# Fitting a nanobody to a mixed polar and nonpolar surface

How does a binder grip a patch of helix and loop where charged groups, hydroxyls and hydrocarbon side chains lie side by side? Covering a nonpolar group is usually favorable, but covering a polar one costs it its water and calls for a partner in return. Our target, L-threonylcarbamoyladenylate synthase from Flavobacteriales, poses this problem to a nanobody.

Target sequence: MENILKILESGKLLLSPTDTIWGILCDATNKYAVDKVYKLKKRSESKAMVCMVSNLDMLKEYIPELPKNIMKYVFSDRPTSVIYSNPIGIAHNALGDEKTVAIRIVNHDFCTPLISAFGKPLISTSANLSGQKQPTSYTDISDEIITGVDHIIKREINKVNNRSSRIIKLEKTGKIIIIRA

Starting nanobody: QVQLVESGGGLVQAGDSLRLSCAASGRIDDNYAMAWFRQAPGKEREFVAAIILVGDRTYYADSVRGRFTISKDNAKNTVNLRMNSLKSEDTAIYYCAAIPIGYNDRLRRPEKYAYWGQGTQVTVSS

Predicted structure:
Amino acid sequence: MENILKILESGKLLLSPTDTIWGILCDATNKYAVDKVYKLKKRSESKAMVCMVSNLDMLKEYIPELPKNIMKYVFSDRPTSVIYSNPIGIAHNALGDEKTVAIRIVNHDFCTPLISAFGKPLISTSANLSGQKQPTSYTDISDEIITGVDHIIKREINKVNNRSSRIIKLEKTGKIIIIRA
Amino acid sequence: QVQLVESGGGLVQAGDSLRLSCAASGRIDDNYAMAWFRQAPGKEREFVAAIILVGDRTYYADSVRGRFTISKDNAKNTVNLRMNSLKSEDTAIYYCAAIPIGYNDRLRRPEKYAYWGQGTQVTVSS
């Protein structure tokens, strides 16, 4: 654990299983780490990235105006990312159009304690080059991603998981829109 | 620090099989790649095979694909190269090498590897 925390603090990239598919993780508050993710994935900066937090208190640190009508989605057994506007403290280059970011409270035996110990949100983006199919397991991850990350978490190597998170958006009206079911 | 020691080289006939082993001492963890390179007389050191220790991801030069197999033995902390259907052009000194992961394009490039063994000779006669 301590070695992994130092890797994150240095702005380096982790390849890790998550509560959904395998992801590329880095410090979501470190613009240089986020830039390395964009370069590795060959991804444009036009879309909001997904971040993971370990609990509600951490979420509130970055989204101070948290409406109550989303709580059933935030705490759903189904992994759910909520798109929020105007986060504070998230790296600017991780934000999408109109200063948005998708955030999920993760429930995962490795990710949850890691993020709690790190004390800051992690980027969690799918472990594939932009435009390519998302991996269902470690063996599906392309060579470019495998060799381009700084550290690989040796967990769930043989596990197959093809479920991505649900994505919802809270509009300024308070209306909830399902972006991805 | 890491020390690598190759073994298993020797003289064999074309068509034979041979198994090379690379024993690693010191601290190699799962976040390393280990590789075999070879160097024939008068030629540059060339990539043969590599394995990323997390999940045993393997990579091969086109000239050996289907004939050679790289694998690891976690109990002995060794990486092995099984060489089947050997040809005279496989004659070379074979080197074991190791590198931490995190360097793009580096598995095939000998100048990127941090740790090297002393080499073991493989000679394939007709």

All structures and outcomes here are computational predictions, and none has been measured. Residues are numbered sequentially along each chain, not by an antibody scheme. Each mutant is made from the best design so far, the reference, and compared with it. Mutations are always in the binder, which begins without a reliably predicted position on the target.

## The three binding loops

What happens if we change isoleucine 101 to valine, in CDR3?

Result: The ranking is essentially unchanged, and the reference stays. The side chain is one carbon shorter, but neither version docks convincingly, so there are no contacts to compare.

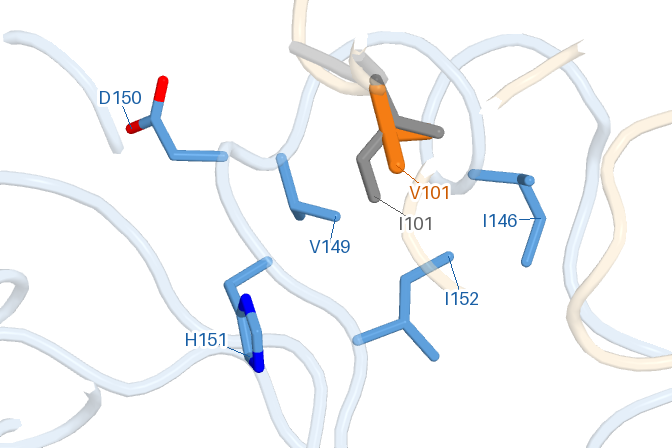
Isoleucine 101 to valine near target Ile146 and Val149 to Ile152, with the old side chain gray, the new one orange and target residues blue. Each close-up shows one of several predicted models, with close polar atoms joined by dashes; only those that persist from model to model count as bonds in the text.

And asparagine 31 to isoleucine, in CDR1?

Result: This mutant ranks worse. A polar amide gives way to hydrocarbon, though with both placements uncertain we cannot trace the loss to a contact.

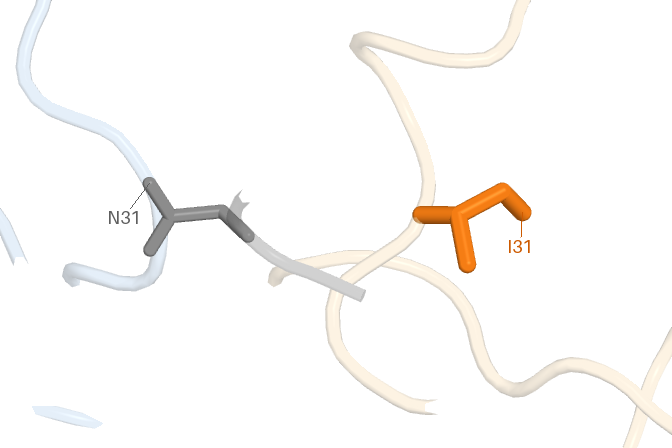
Asparagine 31 to isoleucine, with the old binder laid onto the new pose and no target residue close enough to draw.

How does isoleucine 101 to tyrosine fare?

Result: It is a predicted loss. The ring is bulkier than isoleucine, but the docking remains too uncertain to tell us whether size is the cause.

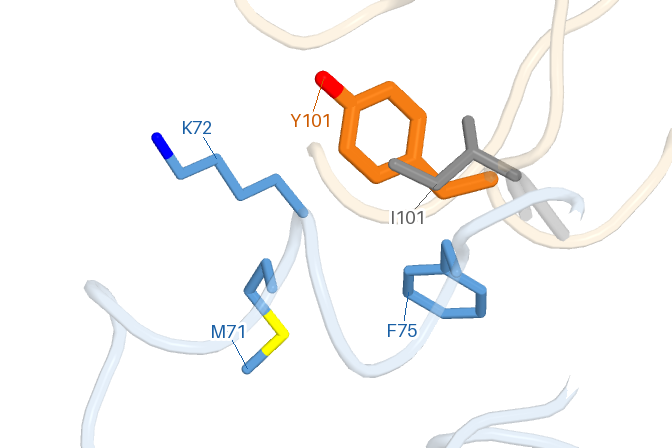
Isoleucine 101 to tyrosine near target Met71, Lys72 and Phe75, with the old binder laid onto the new pose.

What about glycine 55 to threonine in CDR2, together with arginine 106 to tyrosine in CDR3?

Result: The pair ranks worse. One mutation restricts the backbone and the other removes a charge, and without a dependable structure we cannot single out either.

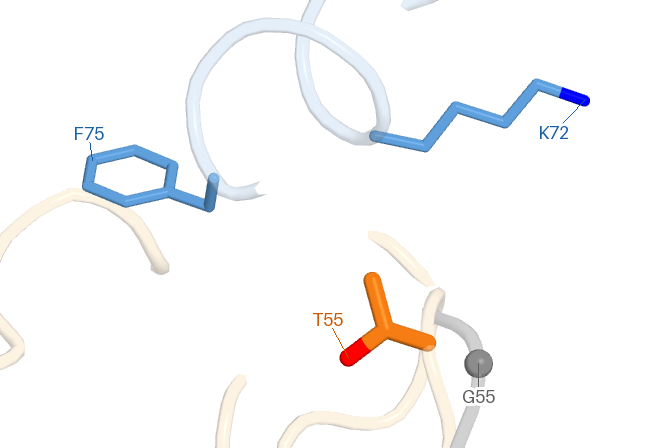
Glycine 55 to threonine near target Lys72 and Phe75, with the old binder laid onto the new pose.

## CDR2 and the loops beside it

What follows from tyrosine 59 to phenylalanine, in CDR2?

Result: The mutant ranks better and becomes the reference. The binder now settles into a credible pose, with Phe59 lying against Asp143 and Thr147 on a target helix. Only a hydroxyl has gone, which suggests that a plain nonpolar ring suits this surface.

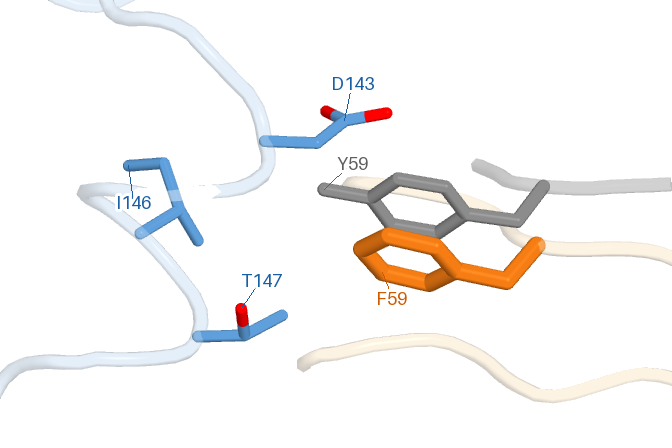
Tyrosine 59 to phenylalanine beside target Asp143, Ile146 and Thr147.

Suppose we combine asparagine 31 to leucine with isoleucine 101 to tyrosine?

Result: We see a large predicted loss, and the docking becomes unreliable. In the reference, Asn31 rests against target His151 and Ile152, hydrogen bonding to the histidine and to the isoleucine's backbone. Binder Ile101 touches Asp150, His151 and Ile152 of the same loop. Leucine's side chain cannot make those bonds and tyrosine may crowd the loop, so either could be responsible.

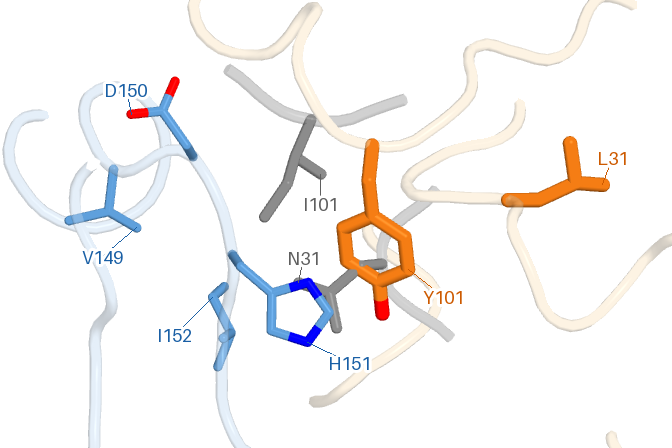
Asparagine 31 to leucine and isoleucine 101 to tyrosine, laid onto the earlier pose beside target Val149 to Ile152.

What does glycine 55 to lysine do?

Result: It ranks far worse, with no trustworthy pose. Gly55 only grazes target Tyr138 and Ile157, so little direct contact is at stake. More likely, this spot has little room for a side chain or needs glycine's backbone freedom.

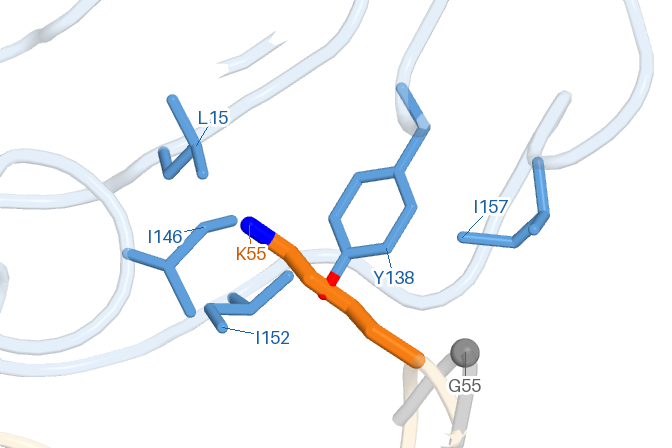
Glycine 55 to lysine, laid onto the earlier pose among target Leu15, Tyr138, Ile146, Ile152 and Ile157.

## CDR3 and the contacts around it

How does the design respond to tyrosine 103 to alanine?

Result: The ranking holds about level, so Tyr103 stays. The tyrosine just brushes target Thr147 and Gly148, and alanine does much the same, also reaching Val149. In this reference the ring appears to contribute little.

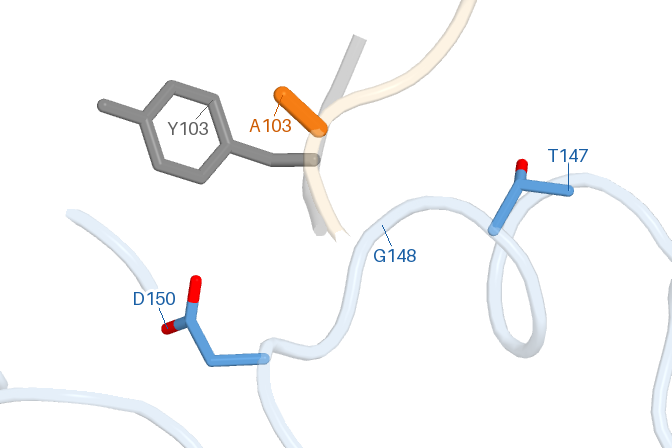
Tyrosine 103 to alanine near target Thr147, Gly148 and Asp150.

What comes of aspartate 105 to valine, also in CDR3?

Result: A large predicted gain makes this the new reference. Asp105 has no persistent partner, whereas Val105 packs against target Thr147 and forms a backbone-to-backbone hydrogen bond with it. Binder Tyr103 now meets target Leu13 and bonds through its backbone to Asp150, while binder Ile101 lets go of Asp150 and His151. Removing a charge that is costly to bury may let the loop settle against the helix.

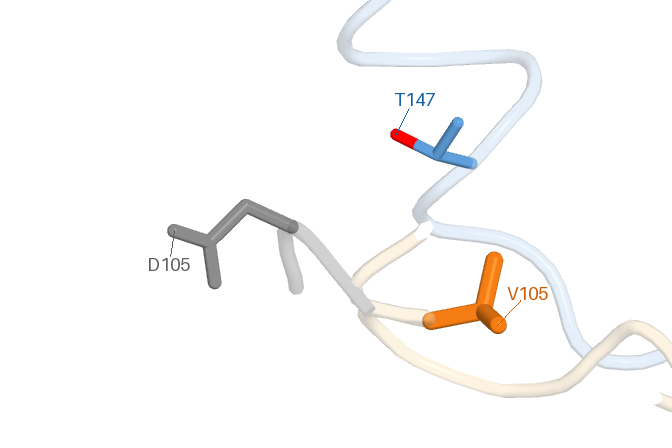
Aspartate 105 to valine beside target Thr147, with the old binder laid onto the new pose.

Back in CDR2, what about phenylalanine 59 to glutamine?

Result: The mutant ranks worse. Glutamine keeps touching target Asp143 and adds a hydrogen bond to it, but leaves Thr147. Binder Asn31, Ile52 and Val54 pick up some packing, while Asn31 loses its bond to target His151 and Tyr103 leaves target Leu13. The new bond apparently does not make up for a ring spanning both helix residues.

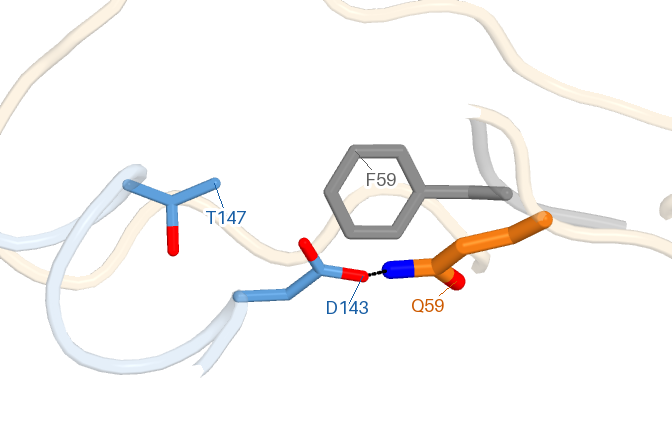
Phenylalanine 59 to glutamine beside target Asp143 and Thr147.

What if we change asparagine 31 to glycine?

Result: The predicted loss is large, and the pose is no longer dependable. Glycine has no side chain to lie against target His151 or to bond with it and the Ile152 backbone. This single mutation supports reading Asn31 as a polar anchor.

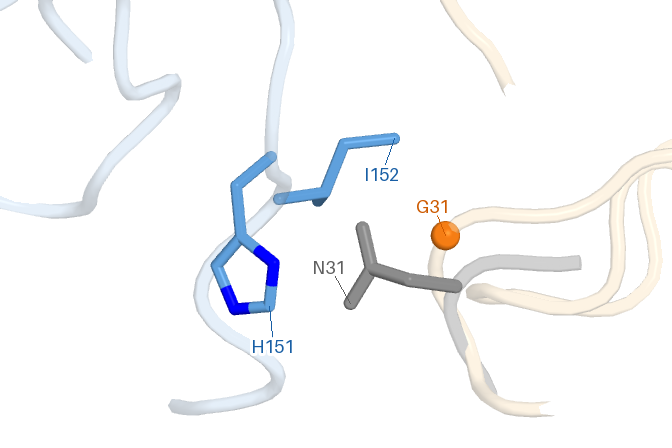
Asparagine 31 to glycine beside target His151 and Ile152.

And leucine 107 to serine, in CDR3?

Result: This ranks far worse, again without a convincing pose. Leu107 packs on target Thr147, and small, polar serine probably cannot provide that cover. The leucine may also help hold CDR3 in shape.

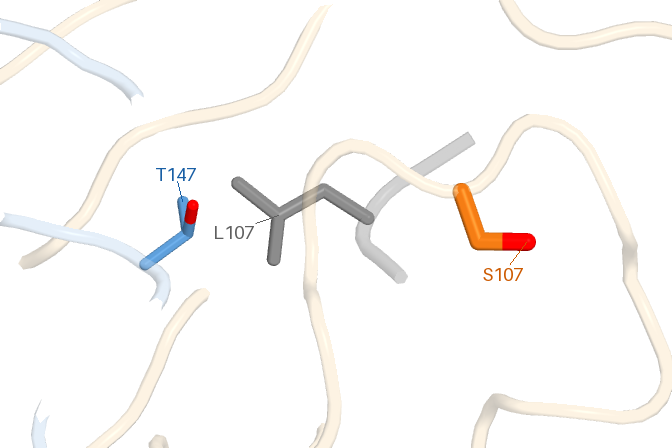
Leucine 107 to serine, laid onto the earlier pose beside target Thr147.

Where does valine 105 to threonine leave us?

Result: It leaves us about where we were, and Val105 stays. Threonine loses the packing on target Thr147 but keeps the backbone bond, and binder Asn104 gains a backbone bond to target Gly148. Since both residues serve, being uncharged and branched near the backbone may matter more than being nonpolar.

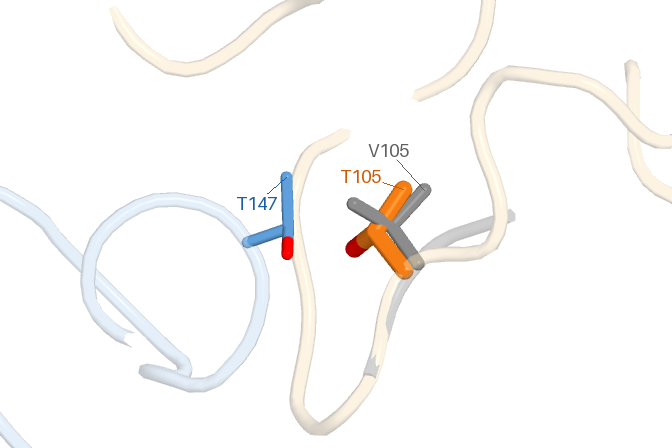
Valine 105 to threonine beside target Thr147.

What happens with isoleucine 101 to leucine plus glycine 102 to alanine?

Result: The pair ranks better and is carried forward. Leu101 rests on target Ile152 as isoleucine does, and Ala102, like glycine, only skims Thr147, Val149 and Asp150. The differences lie next door, where binder Tyr103 gains a hydrogen bond to the target's Lys36 backbone and Asn104 gains a backbone bond to Gly148. The loop may be better shaped, though we cannot credit either mutation alone.

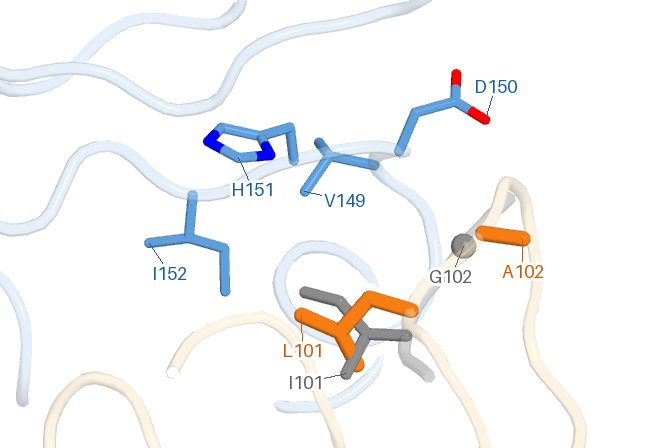
Isoleucine 101 to leucine and glycine 102 to alanine beside target Val149 to Ile152.

How about alanine 102 to tryptophan with asparagine 104 to glutamine?

Result: The prediction is a large loss, and the binder shifts. Trp102 merely grazes target Asp150, and Gln104 lacks the backbone bonds that Asn104 makes to Thr147 and Gly148. Binder Phe59 leaves Thr147, and Tyr103 loses target Leu13 and Lys36. Added bulk at either position could be prying the loop away.

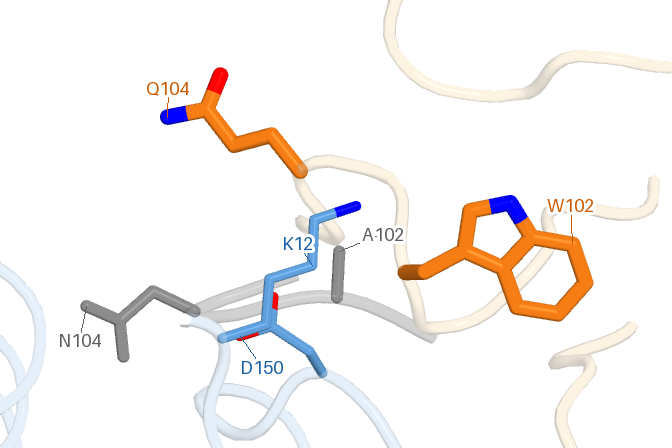
Alanine 102 to tryptophan and asparagine 104 to glutamine near target Lys12 and Asp150, with the old binder laid onto the new pose.

What does asparagine 104 to tyrosine do on its own?

Result: It ranks far worse. The binder adopts a different pose, trading the backbone bonds to target Thr147 and Gly148 for packing on target Asn55, Phe75 and Ile105. Even a residue that binds through its backbone seems to need a side chain that fits the loop.

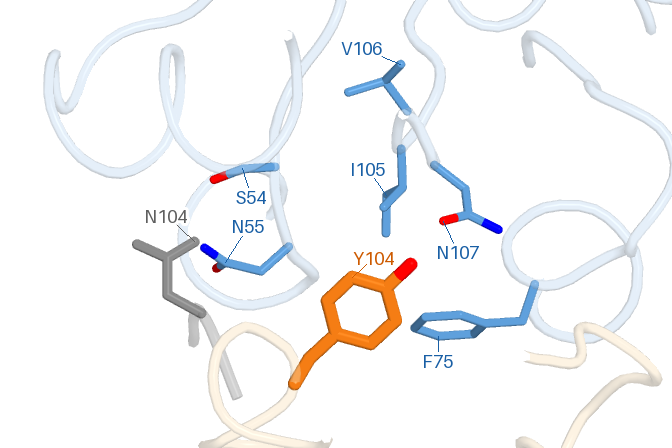
Asparagine 104 to tyrosine near target Asn55, Phe75 and Ile105, with the old binder laid onto the new pose.

What if we pair phenylalanine 59 to tyrosine with alanine 102 to glycine?

Result: These reversions bring a large predicted loss. Like glutamine, Tyr59 touches and hydrogen bonds to target Asp143 but leaves Thr147, while Gly102 keeps alanine's faint contacts. Binder Arg57 gains a hold on target Tyr138, but Tyr103 loses Leu13 and Lys36, and Asn104 loses its bond to Thr147. This fits a preference for phenylalanine at 59, although the glycine may share the blame.

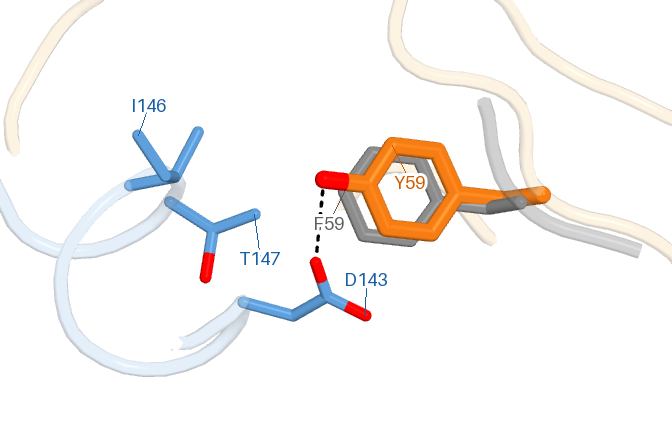
Phenylalanine 59 to tyrosine beside target Asp143, Ile146 and Thr147.

## The whole interface

The best design carries tyrosine 59 to phenylalanine, isoleucine 101 to leucine, glycine 102 to alanine and aspartate 105 to valine. It ranks far better than the start, and its interface is predicted with confidence.

Final nanobody: QVQLVESGGGLVQAGDSLRLSCAASGRIDDNYAMAWFRQAPGKEREFVAAIILVGDRTFYADSVRGRFTISKDNAKNTVNLRMNSLKSEDTAIYYCAAIPLAYNVRLRRPEKYAYWGQGTQVTVSS

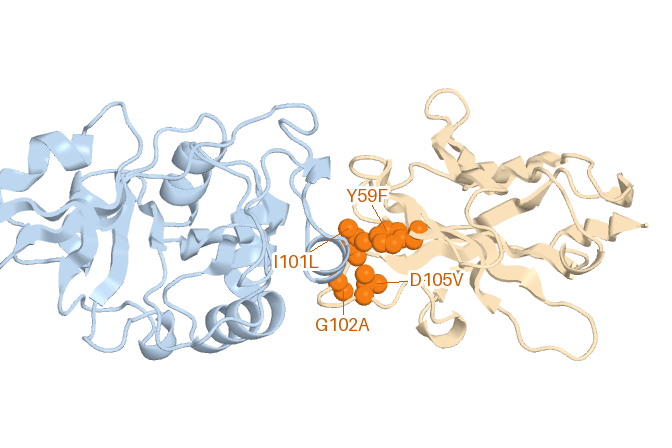
The final complex, with the target pale blue, the binder pale orange and the side chains that differ from the start as orange spheres.

So what does this target want? The predictions favor nonpolar cover around its Thr147, from a phenylalanine at binder position 59 and a leucine at 107. Beside them, Asn104 and an uncharged, branched residue at 105 bond backbone to backbone with the target, at Thr147 and, for Asn104, Gly148. Leu101 with a small Ala102 is the favored pairing along the target's loop, and binder Asn31 supplies an amide for target His151 and the Ile152 backbone.

In the final model, binder Tyr103 also reaches target Leu13 and Lys36, although its ring was dispensable in an earlier reference. Binder Val54 meets target Tyr138, Ile152 and Lys154, and salt bridges join binder Asp30 to target Lys154 and binder Arg57 to target Asp143. None of those three binder residues is tested by mutation, nor is framework Lys72, which sits near the like charge of target Lys154.

The predictions argue against aspartate at 105, polar groups at 59, serine at 107, and replacing Asn31 or Gly55. They also disfavor tyrosine at 101 or 104 and, less certainly, bulk at 102.